# An Antibody Fv on an Acyl Carrier Protein: Reading an Interface One Mutant at a Time

The target is an acyl carrier protein from *Streptomyces*, possibly one domain of a longer protein. Proteins of this family carry growing acyl chains from enzyme to enzyme on a flexible arm attached to a serine.

Target sequence: METVYQMMATTLSEHFGVPEDHIHPDATFEELDVDSLARAEMLAVVEGRLKVTLDQEPGGLTLGEAAARIERLLAGGTGGAATAAAPPPGTGPASLPGPLL

The binder is an antibody Fv, made of one heavy variable domain (VH) and one light variable domain (VL). Residues are numbered sequentially along each chain, so the numbers may differ from standard antibody schemes.

Starting binder, VH and VL: VH: EVQLQESGPSLVKPSQTLSLTCSVTGDSITSDVWSWIRKFPGNKLEYMGYINFFGSTGYHPSLKSRISITRDTSKNQYYLQLNSVTTEDTATYYCASDLDDVWGAGTTVTVSS VL: DIVLTQSPATLSVTPGDSVSLSCRASQSVYRSLHWYQQKSHESPRLLIKYAKHSDSGIPSRFSGSGSGTDFTLSINSVETEDFGMYFCQQDRKQLDTFGGGTKLEIK

Folding the sequences together gives this model.
């Protein structure tokens, strides 16, 4: 199973040319010279694979912290909500949002 | 090790509903993105849709109003329902784990009178 | 939708030939392009992830290249077990799509 960390590491090395020997869980995006545009593009790879929408990662996080944050969101353990793409109109069962509305 | 197995009817009549089950072992149904993919006669593949970590779904636009993908976490299964089938829905249907890159063996469904 | 156009539709080759299969996307998929092999009566098998990254256990004669909209799967010295269908797939955004496939067959 490919992990979030592996998705991130592969994208940084193969798309952004970050030297593989610089890539480790304790490295920060800032230390790797990965700017906000590159972080956003890396995140888009992760979003496509996971079928969710994710919040932007701060540049001061380590790669390990960023991956762990995403994994916690997938497990439903933190406040940042991940969302799937909306289904096309008229698809799926009638079961819709909760009864409160 | 993750394993997937499709089950359901091999023959469905036009206008009926096709219902398939994917049974998953070796991982929790809430720990991956689970998809249905079909292969038509003529070897064309179509990604029909998915159900993600949260139970949210996405569907192929051409299947929009007649497809449903659901899951049962207590049975570790997920399901395909395709309404109002025609002979053009004749295909081999695969369930797959997107992150483990594991496919079921496939089940051939023929839609015929 | 992101349309993937594979060419050629069919490649007829002799074992030992080297070949290249093309996949072109209607809009950039960056590196989110993957290659599958499917032999008769088998499930699809992942060969290449992220345009260039070989999956575990894939023979080194398979390699991928490209980014953005133009991608290539190369097979150096085709072996008899390589005949079958080859598909590209994207998962950048929107629902995943497959290319129409390239059939690799013996000449």
């Amino acid at each position: 199973m490919e992990t979030v960390y592996q998705m991130m590491a592969t994208t940084l090395s193969e798309h952004f040319g970050v030297p593989e020997d610089h890539i480790h869980p304790d490295a920060t995006f800032e230390e790797l010279d990965v700017d906000s545009l590159a972080r956003a593009e890396m995140l888009a790879v992760v979003e496509g694979r996971l079928k969710v929408t994710l919040d932007q990662e701060p540049g001061g996080l380590t790669l390990g912290e960023a991956a762990a944050r995403i994994e916690r969101l997938l497990a439903g353990g933190t406040g940042g909500a991940a969302t799937a793409a909306a289904p096309p109109p008229g698809t799926g069962p009638a079961s819709l949002p909760g009864p409160l509305l | 090790e993750v394993q997937l197995q499709e089950s359901g009817p091999s023959l469905v009549k036009p206008s009926q509903t096709l219902s398939l089950t994917c049974s998953v072992t070796g991982d929790s149904i809430t720990s991956d993105v689970w998809s249905w993919i079909r292969k038509f006669p003529g070897n064309k593949l179509e990604y029909m849709g998915y159900i993600n970590f949260f139970g949210s779904t996405g569907y192929h636009p051409s299947l929009k109003s007649r497809i449903s993908i659901t899951r049962d976490t207590s049975k570790n299964q997920y399901y395909l329902q395709l309404n109002s089938v025609t002979t053009e829905d004749t295909a081999t249907y695969y369930c797959a784990s997107d992150l483990d890159d594991v496919w079921g063996a496939g089940t051939t469904v023929t839609v015929s009178s | 939708d992101i349309v993937l156009t594979q060419s050629p539709a069919t490649l007829s080759v002799t074992p030992g030939d080297s070949v290249s299969l093309s996949c072109r996307a209607s809009q950039s998929v960056y590196r989110s392009l993957h290659w599958y092999q499917q032999k008769s009566h088998e499930s699809p098998r992942l060969l290449i992830k992220y345009a260039k990254h070989s999956d575990s256990g894939i023979p080194s004669r398979f390699s991928g290249s490209g980014s953005g909209t133009d991608f290539t799967l190369s097979i150096n010295s085709v072996e008899t077990e390589d005949f079958g269908m080859y598909f590209c797939q994207q998962d950048r955004k929107q629902l995943d799509t497959f290319g129409g496939g390239t059939k690799l067959e013996i000449k």

The binding site combines charged and greasy surface. In the starting model, VH lies over the target's Leu50, Lys51, Val52, Leu73 and Leu74. VL faces Glu2, Glu14 and Glu41, and both chains reach Arg49. Acids, bases and apolar side chains thus lie close together, and each binder residue must suit its own neighbors.

Every structure here is a computed model, and every effect on binding is an estimate that no experiment has tested. Each mutant is compared with the template, the best design so far.

## Light-chain loops beside Glu14 and His15

The first mutant carries a single mutation in CDR-L1, VL Arg31→Phe. Predicted binding of the Fv to the carrier protein rises, and the mutant becomes the template. Arg31 contacts the target's Glu14 and His15 and forms a salt bridge with Glu14. Phe31 gives up that bridge but rests against Thr11, His15, Phe16, Glu41 and Val45. The binder also shifts, and the side chain of VL Lys52 now hydrogen-bonds to the backbone of Glu14. A likely reason for the gain is that a large apolar side chain uses this mixed surface better than a charged one.

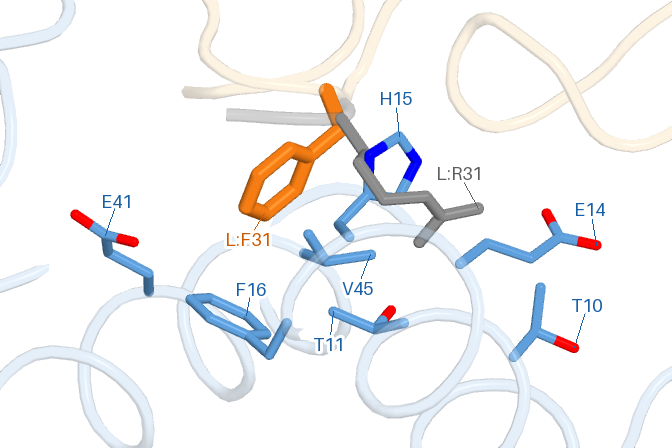
VL Arg31→Phe near target residues Thr11, Glu14, His15, Phe16, Glu41 and Val45, with the old side chain in gray, the new one in orange and the target's residues in blue. These views use one predicted model apiece and draw its polar contacts as dashes; a bond that most other predictions lack is treated as absent in the text.

The next mutant combines VL Lys52→Ser in CDR-L2 with Arg92→Tyr and Lys93→Ser in CDR-L3. For engagement of the target, the predicted outcome is essentially no change, and the template stays. Ser52 replaces the lysine's bond to the Glu14 backbone with one to the Glu14 side chain. Arg92 lies against Ala44, whereas Tyr92 only grazes Ala44 and Gly48. Position 93 has no lasting contact before the change and a marginal one with Lys51 after it. Ser52's new bond may offset some of the lost contact, but the three effects cannot be separated.

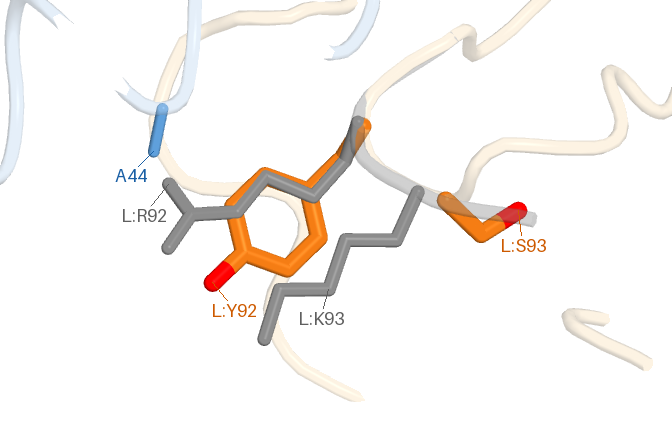
VL Arg92→Tyr and Lys93→Ser near the target's Ala44, with the old binder superimposed on the new pose.

## CDR-H2 and the light-chain loops

Two CDR-H2 mutations, VH Asn52→Tyr and Ser56→Thr, are now joined by VL Arg92→Lys. Assessed for binding to the target, this mutant is predicted to bind far less strongly than the template, which is kept. In the template, the Asn52 side chain hydrogen-bonds to the backbone of the target's Lys51, VL Arg92 touches Ala44, and Ser56 makes no steady contact. The mutant's model is too uncertain for its new contacts to be read. Tyrosine's bulk at position 52 is a plausible cause, but nothing here isolates it.

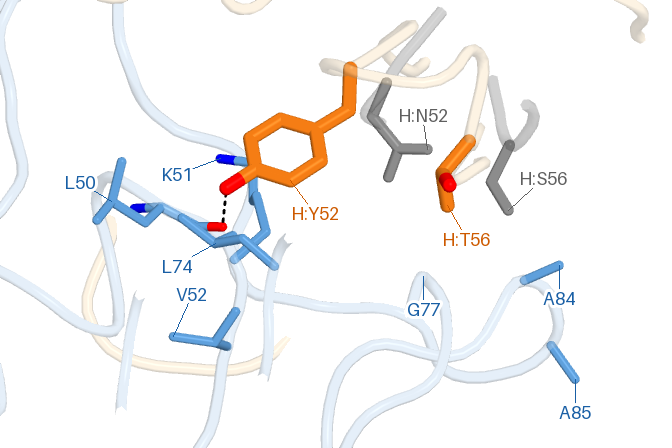
VH Asn52→Tyr and Ser56→Thr near target residues Leu50, Lys51, Val52, Leu74 and Gly77.

The next mutant returns to VL with Phe31→Met, Lys52→His and Gln94→Val. Predicted binding stays about level, so the template keeps Phe31, Lys52 and Gln94. Met31 still covers Thr11 and His15 but leaves Phe16, Glu41 and Val45. His52 has only a fleeting contact with Glu14, and Val94 has a similarly slight one with Lys51. Methionine is also apolar, which may be why the change at position 31 is tolerated, although new VH contacts with Gly77 and Met1 could also compensate.

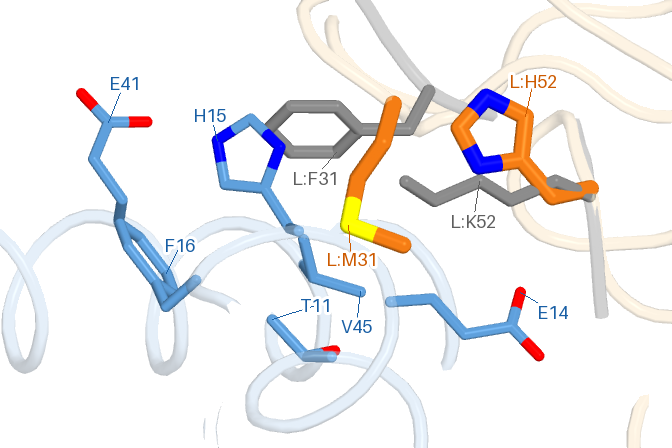
VL Phe31→Met and Lys52→His near target residues Thr11, Glu14, His15, Phe16, Glu41 and Val45.

A single mutation follows in CDR-H2, VH Tyr50→Arg. The predicted outcome for target engagement is a loss, and the template retains Tyr50. Both side chains lie against the target's Lys51. Arginine, however, replaces an aromatic ring with a positive charge beside another positive charge, which probably disfavors the contact. The pose also shifts, and VH Asp101 loses its salt bridge with Arg49.

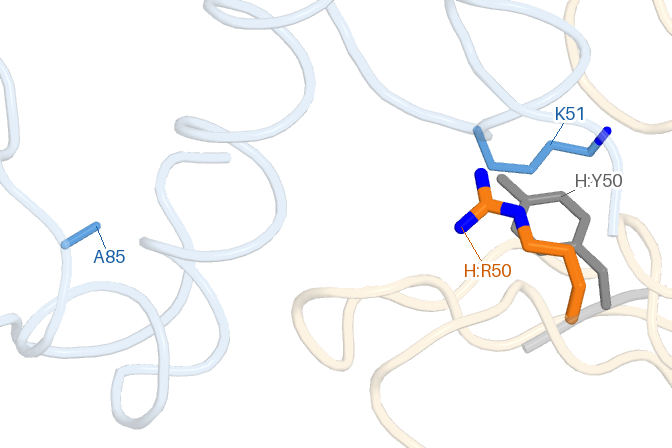
VH Tyr50→Arg near target residues Lys51 and Ala85.

## Arg49, Ala44 and the Leu73–Leu74 surface

This mutant pairs VH Asp98→Glu in CDR-H3 with VL Arg92→Leu in CDR-L3. When binding to the target is assessed, it is predicted to bind more strongly than the template, and both mutations are carried forward. Asp98 meets the target's Arg49 only through a backbone hydrogen bond, whereas Glu98 contacts Arg49 and forms a salt bridge with it. Leu92 keeps the contact with Ala44 and adds Val45. VL His34 also gains a hydrogen bond to Arg49. Opposite charges at Arg49 and apolar contact at Val45 may both help, but their shares are unknown.

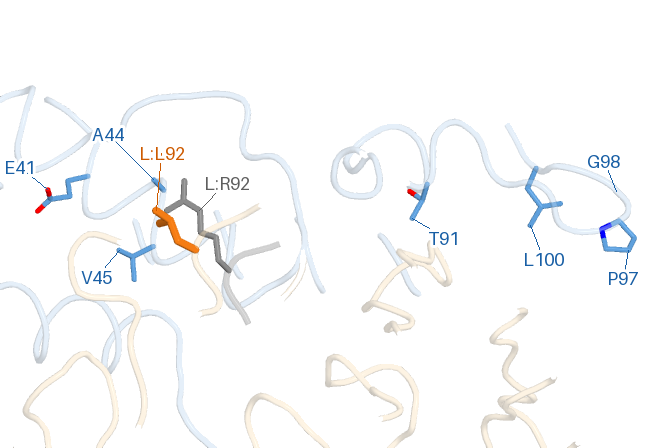
VL Arg92→Leu near target residues Glu41, Ala44 and Val45.

Three mutations come next: VH Phe54→Tyr in CDR-H2, VH Leu99→Pro in CDR-H3 and VL Lys52→His. Predicted binding drops sharply, and none is kept. Phe54 spans Val52, Leu73, Leu74, Gly77 and Ala84. Tyr54 gains a side-chain hydrogen bond to the backbone of Leu73 but loses Leu74 and Ala84. Pro99 still touches Leu50 but loses the backbone-to-backbone hydrogen bond that Leu99 shares with Glu2, and neighboring Glu98 loses its salt bridge with Arg49. His52 keeps His15 but not Glu14. Proline's rigid backbone may disturb CDR-H3, though the combination leaves the cause open.

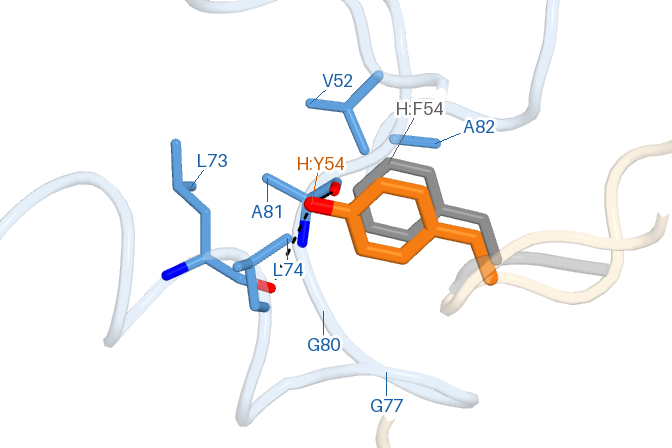
VH Phe54→Tyr near target residues Val52, Leu73, Leu74 and Gly77.

## CDR-L3, the end of CDR-H2, and CDR-L1

VL Gln94→Lys is tested alone. For engagement of the target, the predicted outcome is no real change, and Gln94 stays in the template. Neither side chain has a steady contact with the target, so the added charge apparently has little to act on.

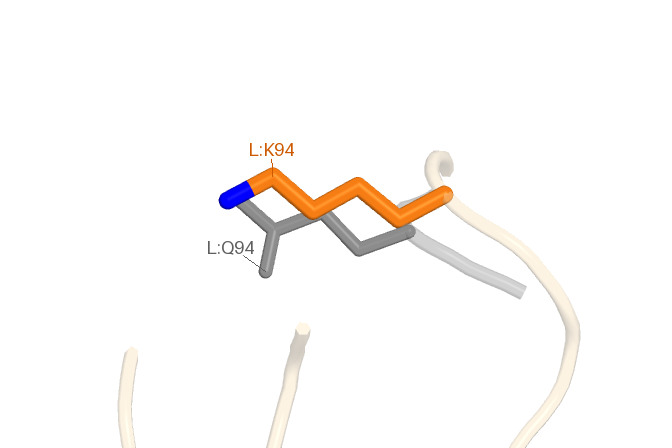
VL Gln94→Lys, with no target residue close enough to be drawn.

Near the end of CDR-H2, VH Thr57→Tyr and Tyr59→Asn are made together. Assessed for target binding, this mutant is predicted to bind about as strongly as the template, which is unchanged. Thr57 only brushes Pro87, and Tyr59 only brushes Gly90. Their replacements make no steady contact. With so little contact to lose, a level result is unsurprising, even though the pose moves.

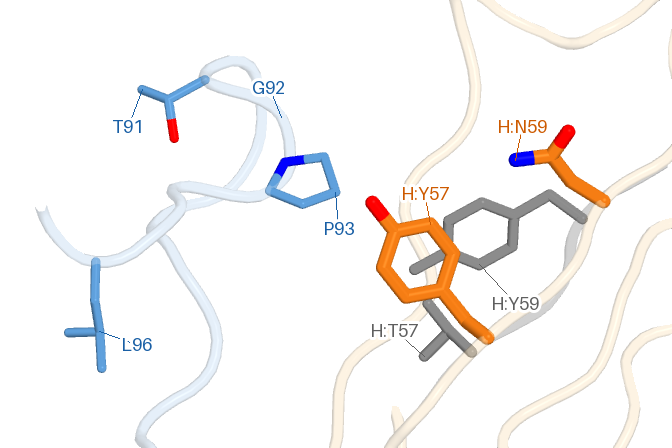
VH Thr57→Tyr and Tyr59→Asn near target residues Thr91, Gly92, Pro93 and Leu96.

VL Phe31→Tyr and Lys52→Glu form the next mutant. Predicted binding again stays about level, and the template keeps Phe31 and Lys52. Tyr31 holds Thr11, His15 and Val45 and adds a hydrogen bond to Thr11, but it leaves Phe16. Glu52 still touches His15 but loses both the contact and the hydrogen bond at Glu14. Tyrosine keeps the aromatic ring, which may explain why position 31 accepts it.

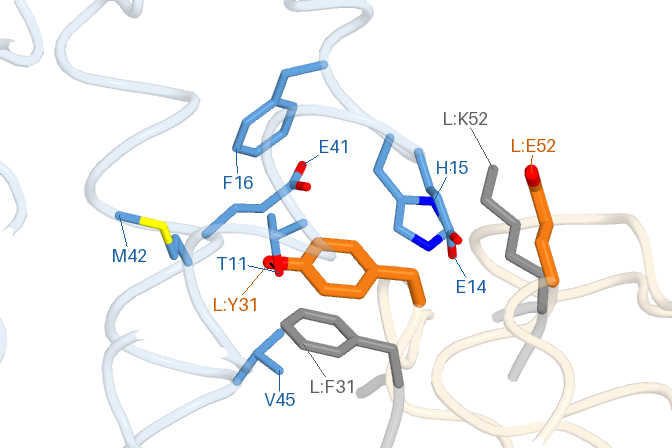
VL Phe31→Tyr and Lys52→Glu near target residues Thr11, Glu14, His15, Phe16, Glu41 and Val45.

## Both chains around Arg49 and Glu14

This mutant combines VH Phe53→Leu, VH Glu98→Ala and VL Leu92→Phe. The predicted outcome for target engagement is a loss, and all three template residues remain. Leu53 keeps Leu74 but loses Leu50. Ala98 has a backbone hydrogen bond to Arg49 in place of glutamate's salt bridge and side-chain contact. Phe92 keeps Ala44 but loses Val45. Alanine carries no charge to pair with Arg49, so it is a reasonable suspect, but the other two mutations may contribute.

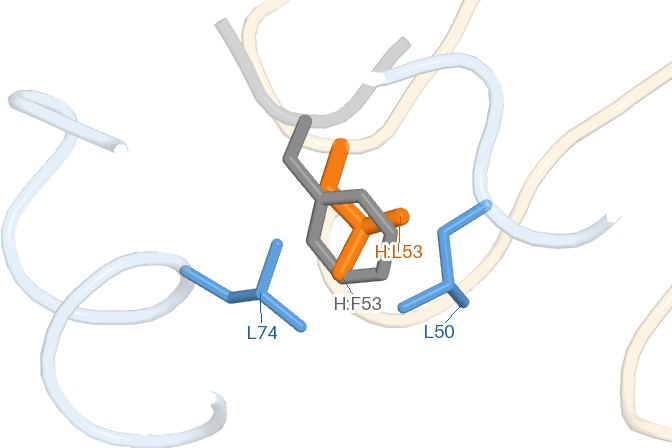
VH Phe53→Leu near target residues Leu50 and Leu74.

Three light-chain mutations follow: Tyr30→Leu in CDR-L1, with Lys52→Ser and His53→Lys in CDR-L2. Assessed for binding to the target, the mutant is predicted to bind more strongly than the template, and all three are carried forward. Tyr30 contacts Glu41 and Ala44, whereas Leu30 contacts Glu41 and Val45. Ser52 hydrogen-bonds to both Glu14 and His15. Lys53 stays against Thr10 and Glu14 but lacks histidine's hydrogen bond to Glu14. Elsewhere, VH Leu99 reaches Met7, while VH Asp101 loses its salt bridge with Arg49. The apolar match between Leu30 and Val45 may help, but no single mutation can take the credit.

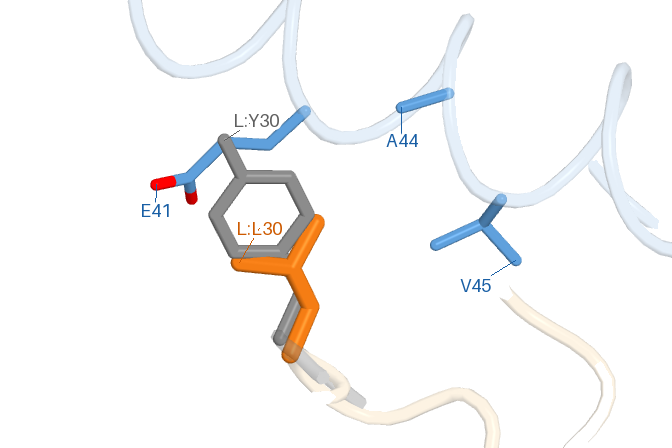
VL Tyr30→Leu near target residues Glu41, Ala44 and Val45.

The next mutant changes position 50 in both chains, VH Tyr50→Leu and VL Tyr50→His, and adds VH Leu99→Pro. Predicted binding drops, and the template stands. VH Leu50 still touches Lys51. Pro99 loses the backbone bond to Glu2 and keeps only marginal contacts. VL Tyr50 bonds to Glu2 and Arg49 and also covers Glu2, Thr10, Val45 and Arg49. His50 bonds to Glu2 alone and covers only Thr10 and Arg49, though its backbone bond to His15 survives. Glu98 loses its salt bridge as well. Histidine's smaller side chain may account for part of the loss.

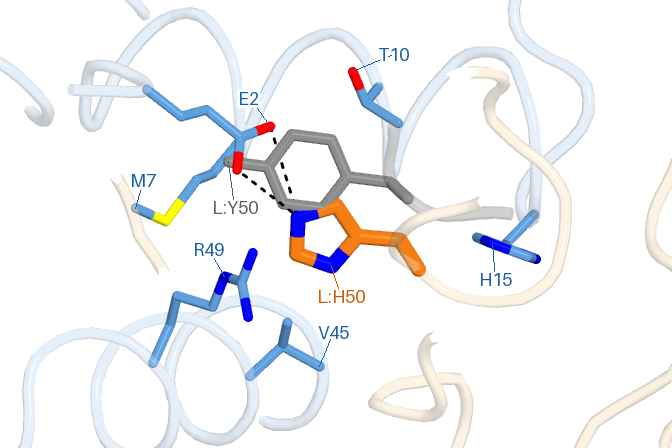
VL Tyr50→His near target residues Glu2, Thr10, His15, Val45 and Arg49.

## CDR-H1, CDR-H2 and CDR-L3

VH Thr30→Gln in CDR-H1 is a lone mutation. For engagement of the target, the predicted outcome is no clear change, and Thr30 stays. Threonine lies against Thr78, while glutamine barely reaches it. This contact apparently contributes little.

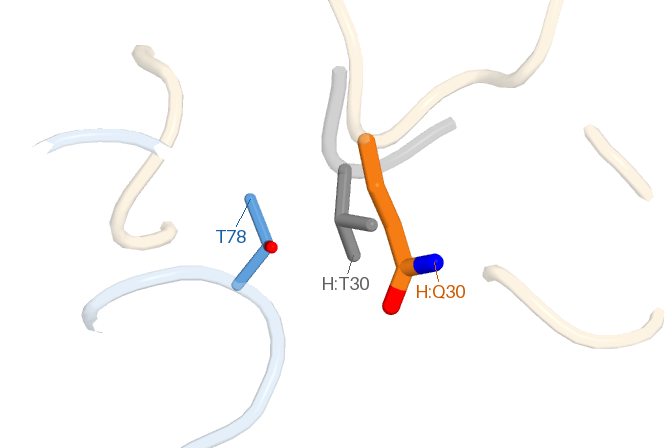
VH Thr30→Gln near the target's Thr78.

VH Ser31→Tyr, VH Asn52→Gln and VL Ser52→Asp are then combined. Assessed for target binding, this mutant is predicted to bind less strongly than the template, which is retained. Ser31 only brushes Met1, and Tyr31 has no steady contact. Gln52 loses the side-chain hydrogen bond to the Lys51 backbone, and VL Asp52 loses serine's bonds to Glu14 and His15. The salt bridge to Arg49 passes from Glu98 to Asp101. Glutamine's extra length may spoil the fit at VH position 52, but the loss cannot be assigned to it alone.

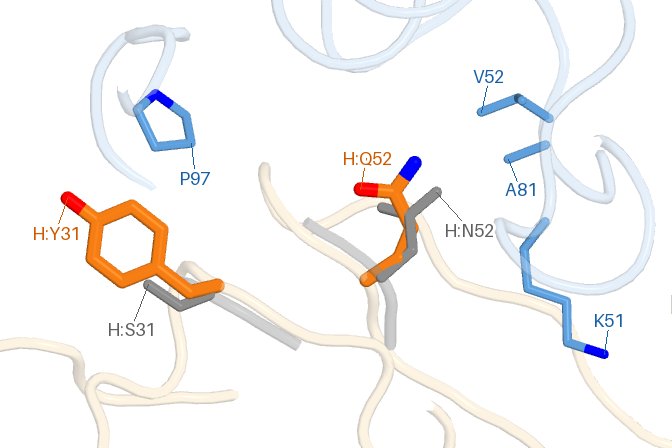
VH Asn52→Gln and Ser31→Tyr near target residues Lys51 and Val52, with the old binder superimposed on the new pose.

VL Leu92→Tyr is tested by itself. Predicted binding stays about level, and the template keeps Leu92. Tyr92 holds Ala44 but gives up Val45, while neighboring Asp91 gains contact with Arg49. That gain may offset the loss.

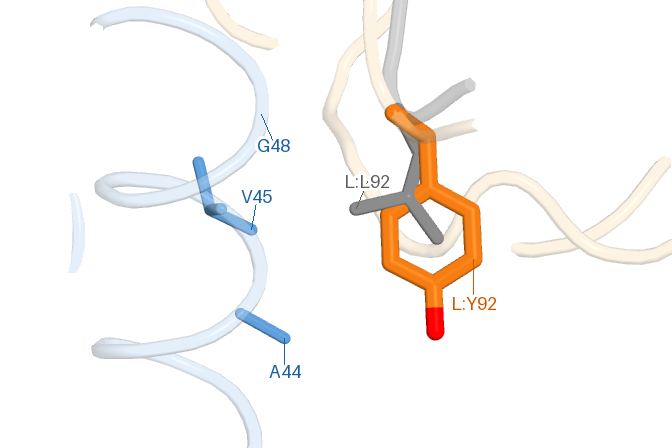
VL Leu92→Tyr near target residues Ala44, Val45 and Gly48.

VH Phe54→Thr is paired with VL Leu30→Phe. The predicted outcome for target engagement is a large loss, and neither mutation is kept. Phe54 covers Val52, Leu73, Leu74 and Gly77, whereas Thr54 touches only Gly77. Phe30 keeps leucine's contacts with Glu41 and Val45. Threonine is probably too small to cover the leucines, although the pose also shifts and VH Leu99 loses its backbone bond to Glu2.

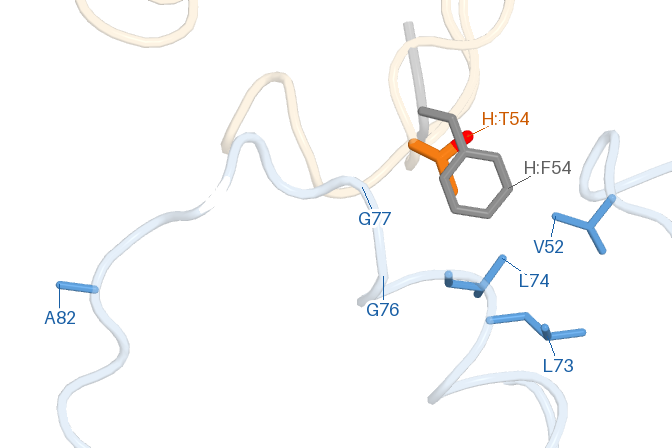
VH Phe54→Thr near target residues Val52, Leu73, Leu74 and Gly77.

## The resulting design

The best design is the template that entered this last comparison. It differs from the starting binder by VH Asp98→Glu and by VL Tyr30→Leu, Arg31→Phe, Lys52→Ser, His53→Lys and Arg92→Leu. Its predicted binding is far better than the starting binder's.

Best design, VH and VL: VH: EVQLQESGPSLVKPSQTLSLTCSVTGDSITSDVWSWIRKFPGNKLEYMGYINFFGSTGYHPSLKSRISITRDTSKNQYYLQLNSVTTEDTATYYCASELDDVWGAGTTVTVSS VL: DIVLTQSPATLSVTPGDSVSLSCRASQSVLFSLHWYQQKSHESPRLLIKYASKSDSGIPSRFSGSGSGTDFTLSINSVETEDFGMYFCQQDLKQLDTFGGGTKLEIK

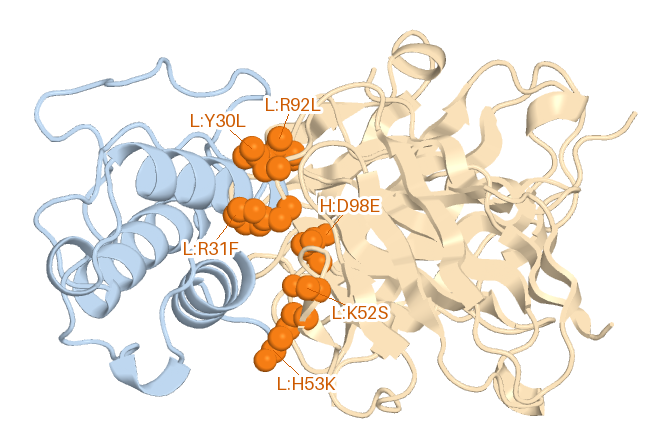
The whole complex, with the target in pale blue, the binder in pale orange and the side chains that differ from the start shown as orange spheres.

## What this target wants from a binder

The predictions favor an apolar VH surface over Leu50, Val52, Leu73 and Leu74. Phe54 is its center, and both mutants that replace it fare far worse, though never with that mutation alone. Phe53 also belongs here, on weaker evidence. Beside Lys51, VH position 50 favors tyrosine. Arginine is worse there on its own, and leucine appears in a losing combination. VH position 52 favors asparagine, since the mutants with tyrosine or glutamine both lose.

Arg49 calls for acidic partners, and Glu98 is the best supported of them. VH Leu99 is best left alone, as proline appears there in two losing mutants. VL Tyr50, which links Glu2 and Arg49, also seems worth keeping.

Around His15 and Val45, VL position 31 favors a sizeable, uncharged side chain. Phenylalanine improves on arginine by itself, and methionine and tyrosine hold level in combinations. Leucine suits VL position 30, and leucine or tyrosine suits position 92. VL position 52 is more forgiving, though aspartate appears there in a losing mutant. Changes at VH positions 30, 57 and 59 and VL position 94 have little predicted effect, so effort is better spent elsewhere.